The site treated here poses a mixed chemical problem. Nonpolar leucine, valine and tyrosine side chains offer a surface to bury, but lysines and arginines surround them, with an aspartate and several uncharged polar residues nearby. A binder has to cover the greasy part while giving the charges suitable partners. The target is an HTH LytTR-type domain-containing protein from Paenibacillus; domains of this family typically bind DNA in bacterial gene regulators. Every structure and every binding outcome below was calculated by computer, and none was tested in the laboratory.

Target sequence: MSMISATTDLEGQSGLVPVRGEDIIFLGTDSSSSIILLHTLDSVFYTTGTLKYWTRVLNASGYTFYLADRNNSINIHNIVEINSLLKVAYFERERTKDSKYCTMSKSGIKKVCQLVGELNTSVVFN

Starting binder sequence: QDEEDEKERRLARELSAAELELLSRFFERFEPRMTEAEFVEAFRENFSPRQREFFRLLYRRLNQ

Predicted starting complex, target first:
């Protein structure tokens, strides 16, 4: 189990709060900055760096994140459903309008499906 | 091709999970003989121009 120190706002006004690596469902980017979004089921936290760096750091720490497109790195063990038509991964079985999902590129979804098949046997494919 | 895939993902991220599921379910009832224009028009009144643009890209990808 690893903890990441992150903020609850883009500007860093909140100060640092700990985020559990296992609670992260995916990492995202802000398209205009070097800000990394740490998505959990119910919240977003912020840190600096790159998706490549944080993917490498978290995987060296025992997690399985995969860069499924240029904007997202998905925590494979937190995927519960994949929609192949839409090329999205879901992290909850029963979803509301506010539920989160993560997009994947054409090549990314192929690799994610391979990883899920090897590592996470509870995933539903639709 | 990569530009269209990226645009598709950008548009998808503008939709809620509920909207994505609605579009997915609507697509499952897709008539094989329907043209792209007919398909997009079928839900014009129920979906925004952005949602229809996403669906047009999806339709094109699946019919390549």
């Amino acid at each position: 189990m690893s903890m990441i120190s992150a903020t609850t706002d883009l500007e860093g006004q909140s100060g640092l709060v700990p985020v559990r690596g296992e609670d992260i469902i995916f990492l995202g980017t802000d398209s205009s900055s070097s800000i990394i979004l740490l998505h959990t089921l119910d919240s977003v936290f912020y840190t600096t760096g790159t998706l490549k760096y944080w993917t490498r750091v978290l995987n060296a720490s025992g997690y399985t994140f995969y860069l499924a497109d240029r904007n997202n790195s998905i925590n494979i063990h937190n995927i519960v459903e994949i929609n192949s038509l839409l090329k999205v991964a879901y992290f909850e079985r029963e979803r509301t309008k506010d539920s989160k999902y993560c997009t994947m590129s054409k090549s990314g979804i192929k690799k994610v499906c391979q990883l899920v098949g090897e590592l996470n046997t509870s995933v539903v494919f639709n | 091709q990569d530009e269209e895939d990226e645009k598709e993902r950008r548009l998808a991220r503008e939709l809620s999970a509920a909207e994505l599921e609605l579009l997915s379910r609507f697509f499952e009832r897709f008539e094989p003989r329907m043209t792209e224009a007919e398909f997009v028009e079928a839900f014009r009144e129920n979906f925004s121009p952005r949602q229809r643009e996403f669906f047009r890209l999806l339709y094109r990808r699946l019919n390549q």

The binder is a 64-residue minibinder that meets the target mainly through helices 1, 2 and 4. In the starting model, its Asp5 formed a salt bridge with the target's Lys87, its Glu6 with Arg70, its Arg9 with Asp69 and its Glu21 with Arg95. Its Leu20, Phe27, Phe54, Leu58 and Leu62 lay against the target's Leu85, Leu86 and Tyr101. This design was the first parent.

The first mutant carried three changes: glutamine in place of Glu14 (helix 1), glutamic acid in place of Ser24 and lysine in place of Glu28 (both helix 2). Glu14 had only grazed the target's Tyr101, Ser24 had hydrogen-bonded to Asn83 and rested on Leu86, and Glu28 had made no lasting contact. The mutant was a better predicted binder and became the parent. Glu24 kept both of Ser24's contacts, while Lys28 now lay against Leu85. The long, partly nonpolar lysine chain may have helped, but the three changes were not separated.

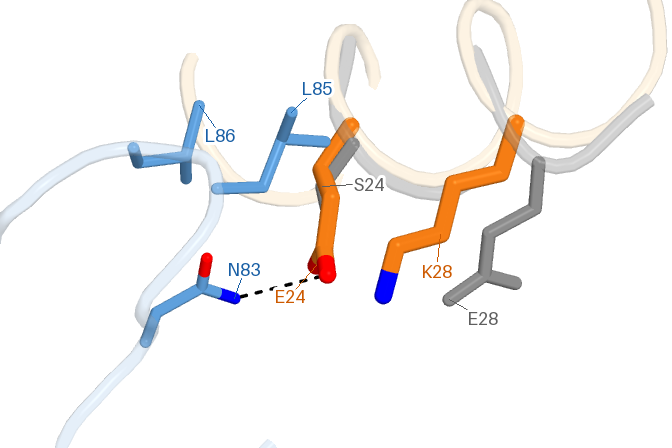
Glutamic acid in place of Ser24 and lysine in place of Glu28, with old side chains gray, new ones orange and the target's Asn83, Leu85 and Leu86 blue. Dashes in these pictures mark polar contacts in a single prediction; the text follows the consensus of the predictions, so the two can differ.

The next mutant had glutamic acid in place of Arg13 (helix 1) and asparagine in place of Leu20 (helix 2). In the parent, Arg13 formed a salt bridge with the target's Asp69 and hydrogen bonds to Asn71 and Thr103; Leu20 packed against Leu86 and Tyr101. Predicted affinity decreased sharply, and the parent was retained. The model gave no trustworthy placement from which to read new contacts. A likely reason is that Glu13 brought negative charge toward Asp69 while Asn20 put a polar group among nonpolar ones.

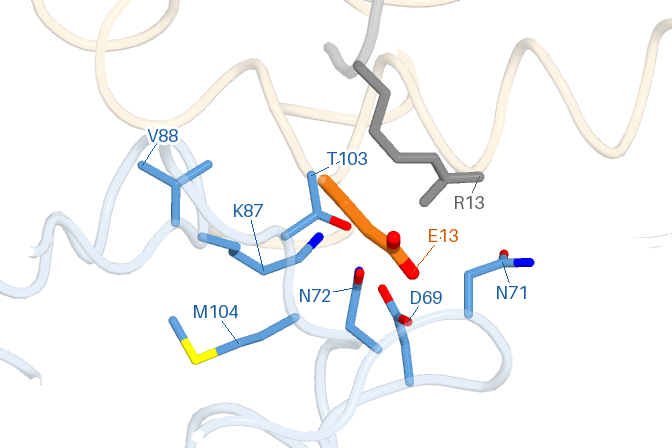
Glutamic acid in place of Arg13, laid onto the parent's pose, near the target's Asp69, Asn71 and Thr103.

Another mutant combined lysine in place of Glu8 (helix 1) with histidine in place of Leu20. Glu8 had formed a salt bridge with the target's Lys87, and Leu20 had covered Leu86 and Tyr101. This one came out far behind in the prediction, so the parent did not change. Its binding pose was too uncertain to interpret. Lys8 would probably have repelled Lys87, though the share owed to His20 cannot be told.

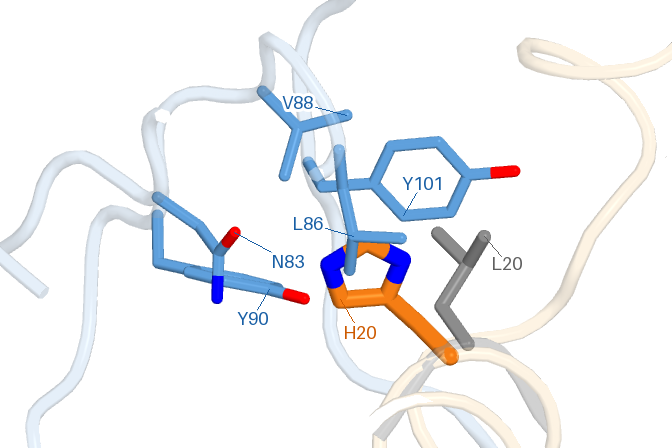
Histidine in place of Leu20, laid onto the parent's pose, near the target's Leu86, Val88 and Tyr101.

Then came serine in place of Arg9 (helix 1) and alanine in place of Asn46 (helix 3). Arg9 had paired with the target's Asp69 and lain against Thr103, Met104 and Ser105; Asn46 had touched nothing on the target. The mutant came out ahead in the prediction and became the new parent. Ser9 merely brushed Asp69, Thr103 and Met104, Ala46 remained without contact, and the binder's Asp5 now also packed against Ser105. Perhaps the smaller residue at position 9 eased the fit there, but the two changes were made together.

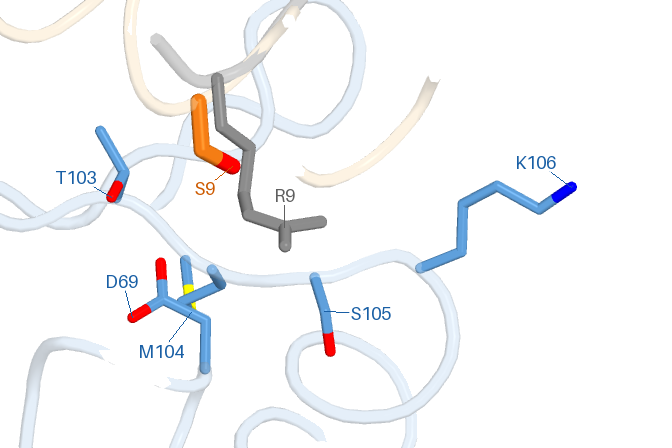
Serine in place of Arg9, near the target's Asp69, Thr103, Met104 and Ser105.

Three changes followed in one mutant: isoleucine in place of Arg13, aspartic acid in place of Lys28 and methionine in place of Phe54 (helix 4). Arg13 still paired with Asp69 and hydrogen-bonded to Asn71 and Thr103, while Lys28 rested on Leu85 and Phe54 on Leu86. By the model, the mutant was much less likely to bind, and the parent stood. No reliable interface emerged. Isoleucine can neither pair with Asp69 nor hydrogen-bond through its side chain, which may account for part of the loss.

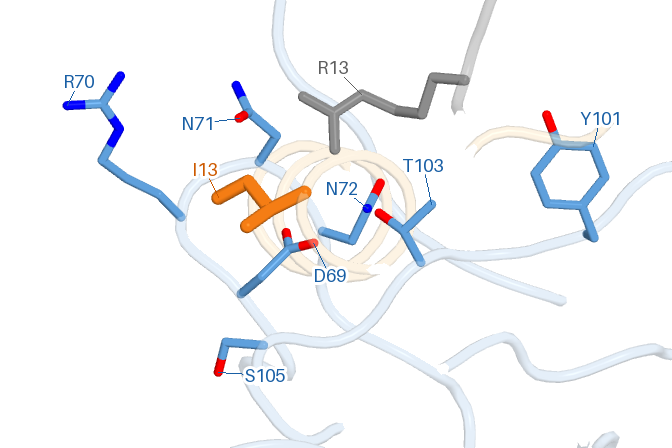
Isoleucine in place of Arg13, laid onto the parent's pose, near the target's Asp69, Asn71 and Thr103.

Position 13 changed again in a mutant with tryptophan in place of Arg13 and serine in place of Lys28. The old residues had the same roles: Arg13 at Asp69, Asn71 and Thr103, Lys28 against Leu85. Predicted affinity fell a long way, leaving the parent in place, and the modelled pose could not be trusted. Tryptophan is bulky and uncharged, so it probably suited this polar corner poorly; the effect of Ser28 remains unknown.

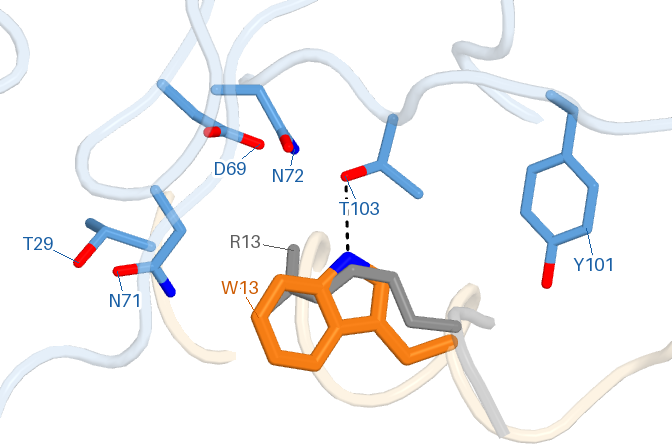
Tryptophan in place of Arg13, near the target's Asp69, Asn71 and Thr103.

A gentler pair was glutamic acid in place of Asp5 and serine in place of Ala17 (helix 2). Asp5 had held Lys87 in a salt bridge, hydrogen-bonded to the backbone of Lys106 and packed on Ser105 and Lys106; Ala17 had made only light contacts, among them Ser99 and Tyr101. The mutant was a poorer predicted binder, and the parent was kept. Glu5 preserved all of Asp5's contacts and Ser17 settled against Ser99, but the binder's Glu8 lost its salt bridge with Lys87. That loss may explain the drop, whichever change caused it.

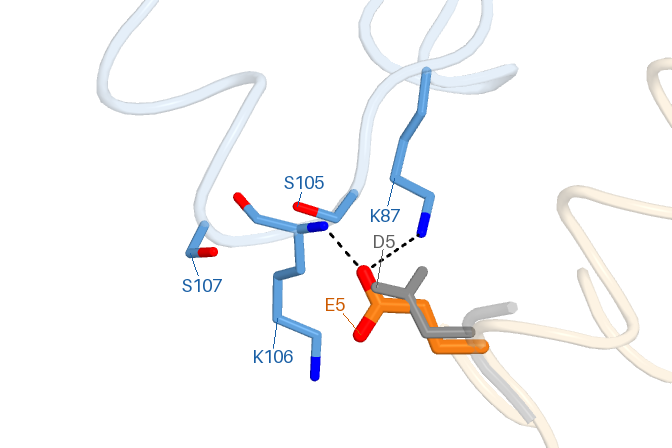
Glutamic acid in place of Asp5, near the target's Lys87, Ser105 and Lys106.

The following mutant had histidine in place of Arg13 and methionine in place of Arg61 (helix 4). Arg13 had its usual polar partners. Arg61 hydrogen-bonded to the backbone of the target's Leu85 and packed on Lys87 and Lys106, despite sharing a positive charge with Lys87. The prediction put this mutant far behind, and the parent remained. Its contacts could not be read with confidence. Histidine is shorter than arginine and often uncharged, so it was probably a weaker partner for Asp69, but Met61 may have contributed.

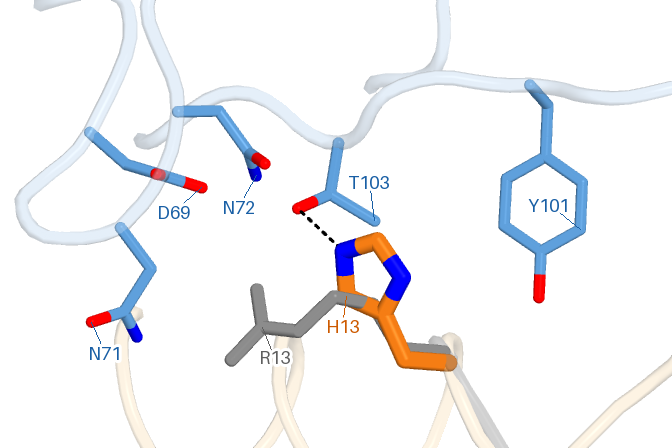
Histidine in place of Arg13, near the target's Asp69, Asn71 and Thr103.

Methionine in place of Leu20 was tried alone. Leu20 packed against the target's Leu86 and Tyr101. The mutant was less likely to bind, by the model, and did not replace the parent. Yet Met20 touched the same two residues, and the binder's Ala17 even gained contact with Tyr101. The listed contacts do not explain the decline.

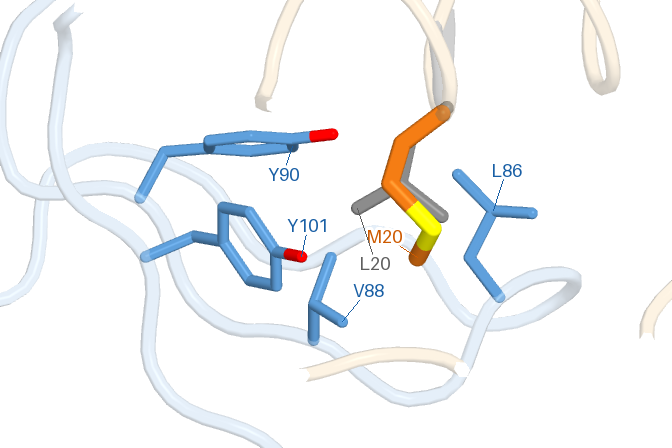
Methionine in place of Leu20, near the target's Leu86, Val88 and Tyr101.

Another single change put aspartic acid in place of Glu8, whose salt bridge with Lys87 was its contact with the target. Predicted affinity dropped heavily, and the parent was unchanged. No dependable pose was obtained. The charge was the same, so the likeliest difference is length: aspartic acid is one carbon shorter and may not have reached Lys87 as well.

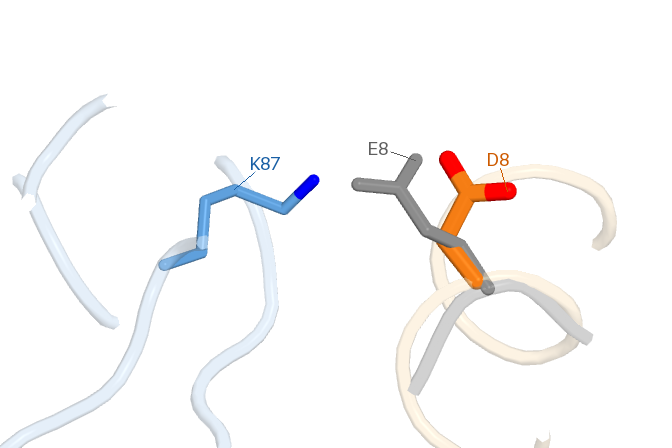
Aspartic acid in place of Glu8, near the target's Lys87.

Next, tyrosine in place of Asp5 was joined by glutamine in place of Glu6 (helix 1). Asp5 served Lys87 and Lys106, while Glu6 formed a salt bridge with Arg70 and packed on it. The mutant was a far poorer predicted binder, so the parent stayed. The model offered no firm view of the new side chains. Both changes removed negative charge facing basic target residues, a plausible cause, though not one that can be divided between them.

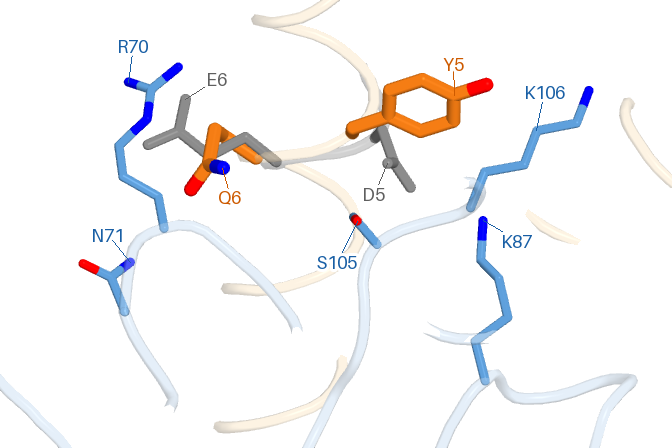
Tyrosine in place of Asp5 and glutamine in place of Glu6, near the target's Arg70, Lys87 and Lys106.

In the next mutant, glutamine took the place of Arg13 and glutamic acid the place of Gln14, the latter restoring the starting residue. Arg13 had paired with Asp69 and hydrogen-bonded to Asn71 and Thr103; Gln14 had only skimmed Tyr101. The mutant came out behind in the prediction and was not carried forward. Gln13 kept a hydrogen bond to Thr103, and its backbone formed one to Tyr101, but the contacts with Asp69 and Asn71 were gone. Glu14 still just grazed Tyr101. Losing the positive charge near Asp69 is a likely reason.

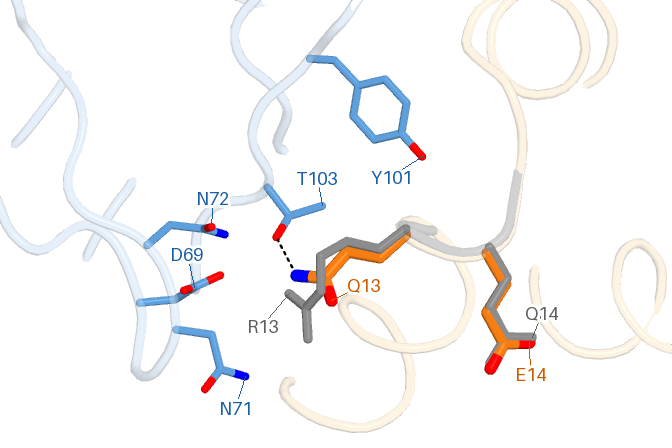
Glutamine in place of Arg13 and glutamic acid in place of Gln14, near the target's Asp69, Asn71, Tyr101 and Thr103.

Arginine in place of Glu6 reversed the charge at a position that had paired with the target's Arg70. Predicted affinity was essentially unchanged, and the parent was kept. Arg6 still packed on Arg70, now with like charges close together. The retained packing may have offset the lost salt bridge.

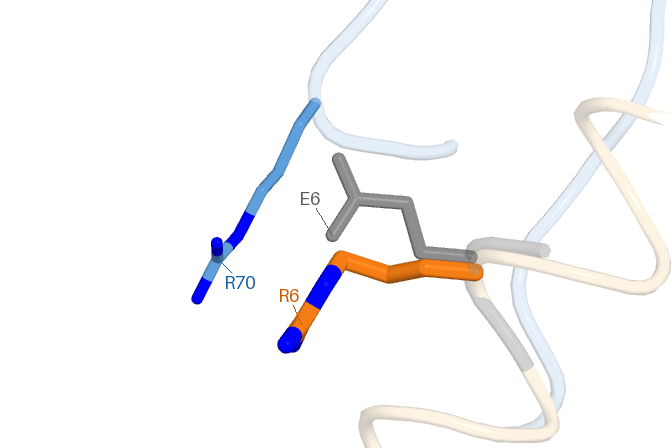
Arginine in place of Glu6, near the target's Arg70.

Valine in place of Leu62 (helix 4) was also a lone change. Leu62 had packed on the target's Leu85. This mutant was a better predicted binder and became the parent. Val62, one carbon smaller, had only slight contact with Leu85, so the contacts do not show where the gain came from.

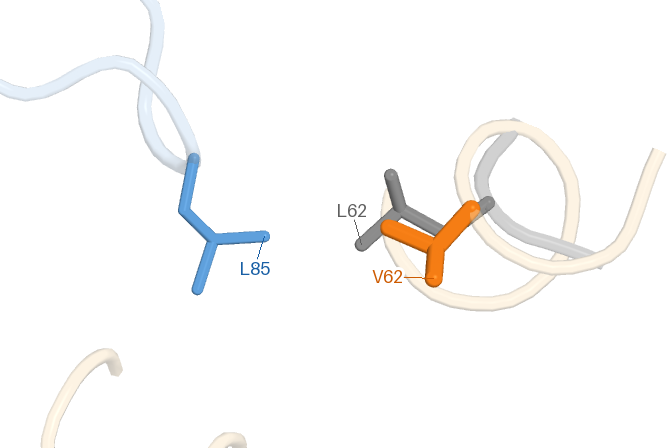
Valine in place of Leu62, near the target's Leu85.

The next mutant paired phenylalanine in place of Leu15 (the loop before helix 2) with proline in place of Ala18 (helix 2). Leu15's backbone had hydrogen-bonded to Tyr101, and Ala18 had rested on Lys97. Predicted affinity increased, and this mutant became the parent. Phe15 kept the backbone hydrogen bond, while Pro18 packed on both Thr96 and Lys97. Nearby, the binder's Ser16 packed on Lys97, and Ala17 moved from Ser99 to Arg95 and Tyr101. This broader contact may underlie the gain, but neither change was tested alone.

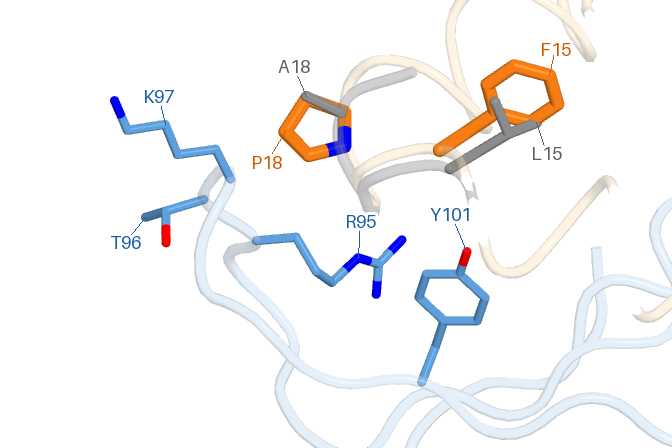
Phenylalanine in place of Leu15 and proline in place of Ala18, near the target's Arg95, Thr96, Lys97 and Tyr101.

One more mutant had lysine in place of Leu20 and leucine in place of Phe27 (helix 2). Leu20 now packed against Leu86, Val88 and Tyr101, and Phe27 against Leu85. The mutant was much less likely to bind, by the model, and the parent held. No convincing pose was found. A charged lysine probably fits poorly among nonpolar side chains, though Leu27 may also have cost something.

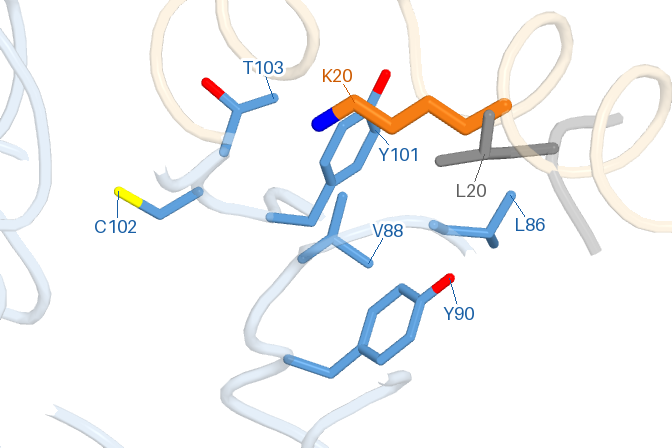
Lysine in place of Leu20, laid onto the parent's pose, near the target's Leu86, Val88 and Tyr101.

The best design overall was therefore the mutant with Phe15 and Pro18, which also carried Ser9, Gln14, Glu24, Lys28, Ala46 and Val62. It was a far better predicted binder than the starting design, with a confidently modelled interface.

Final binder sequence: QDEEDEKESRLARQFSAPELELLERFFKRFEPRMTEAEFVEAFREAFSPRQREFFRLLYRRVNQ

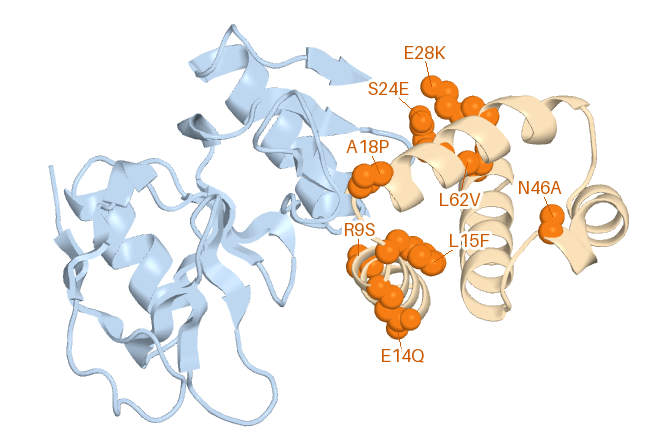
The whole final complex, with the target pale blue, the binder pale orange and the side chains that differ from the start as orange spheres.

For this target, the predictions favor a binder that matches charge at the rim and stays nonpolar at the center. Facing Lys87, they favor glutamic acid at position 8, where even aspartic acid alone fared much worse. Aspartic acid suits position 5, beside Lys87 and Lys106, although its replacements were always tested with other changes. Position 6 is more forgiving, since arginine did about as well as glutamic acid.

Arginine is favored at position 13. Every replacement there fared worse, always in company, and although its pairing with Asp69 is absent from the final model, its hydrogen bond to Thr103 remains. Leucine belongs at position 20, against Leu86, Val88 and Tyr101: methionine alone was worse, and the polar or charged replacements came in mutants that fared far worse. Phe27 and Phe54 cover Leu85 and Leu86, but their own importance was not isolated.

Valine at position 62 is supported by a single change. Serine at 9, glutamic acid at 24, lysine at 28, and phenylalanine and proline at 15 and 18 are supported only as parts of successful combinations. Above all, the predictions advise against positive charge at position 8, loss of arginine at 13, and polar or charged side chains at 20.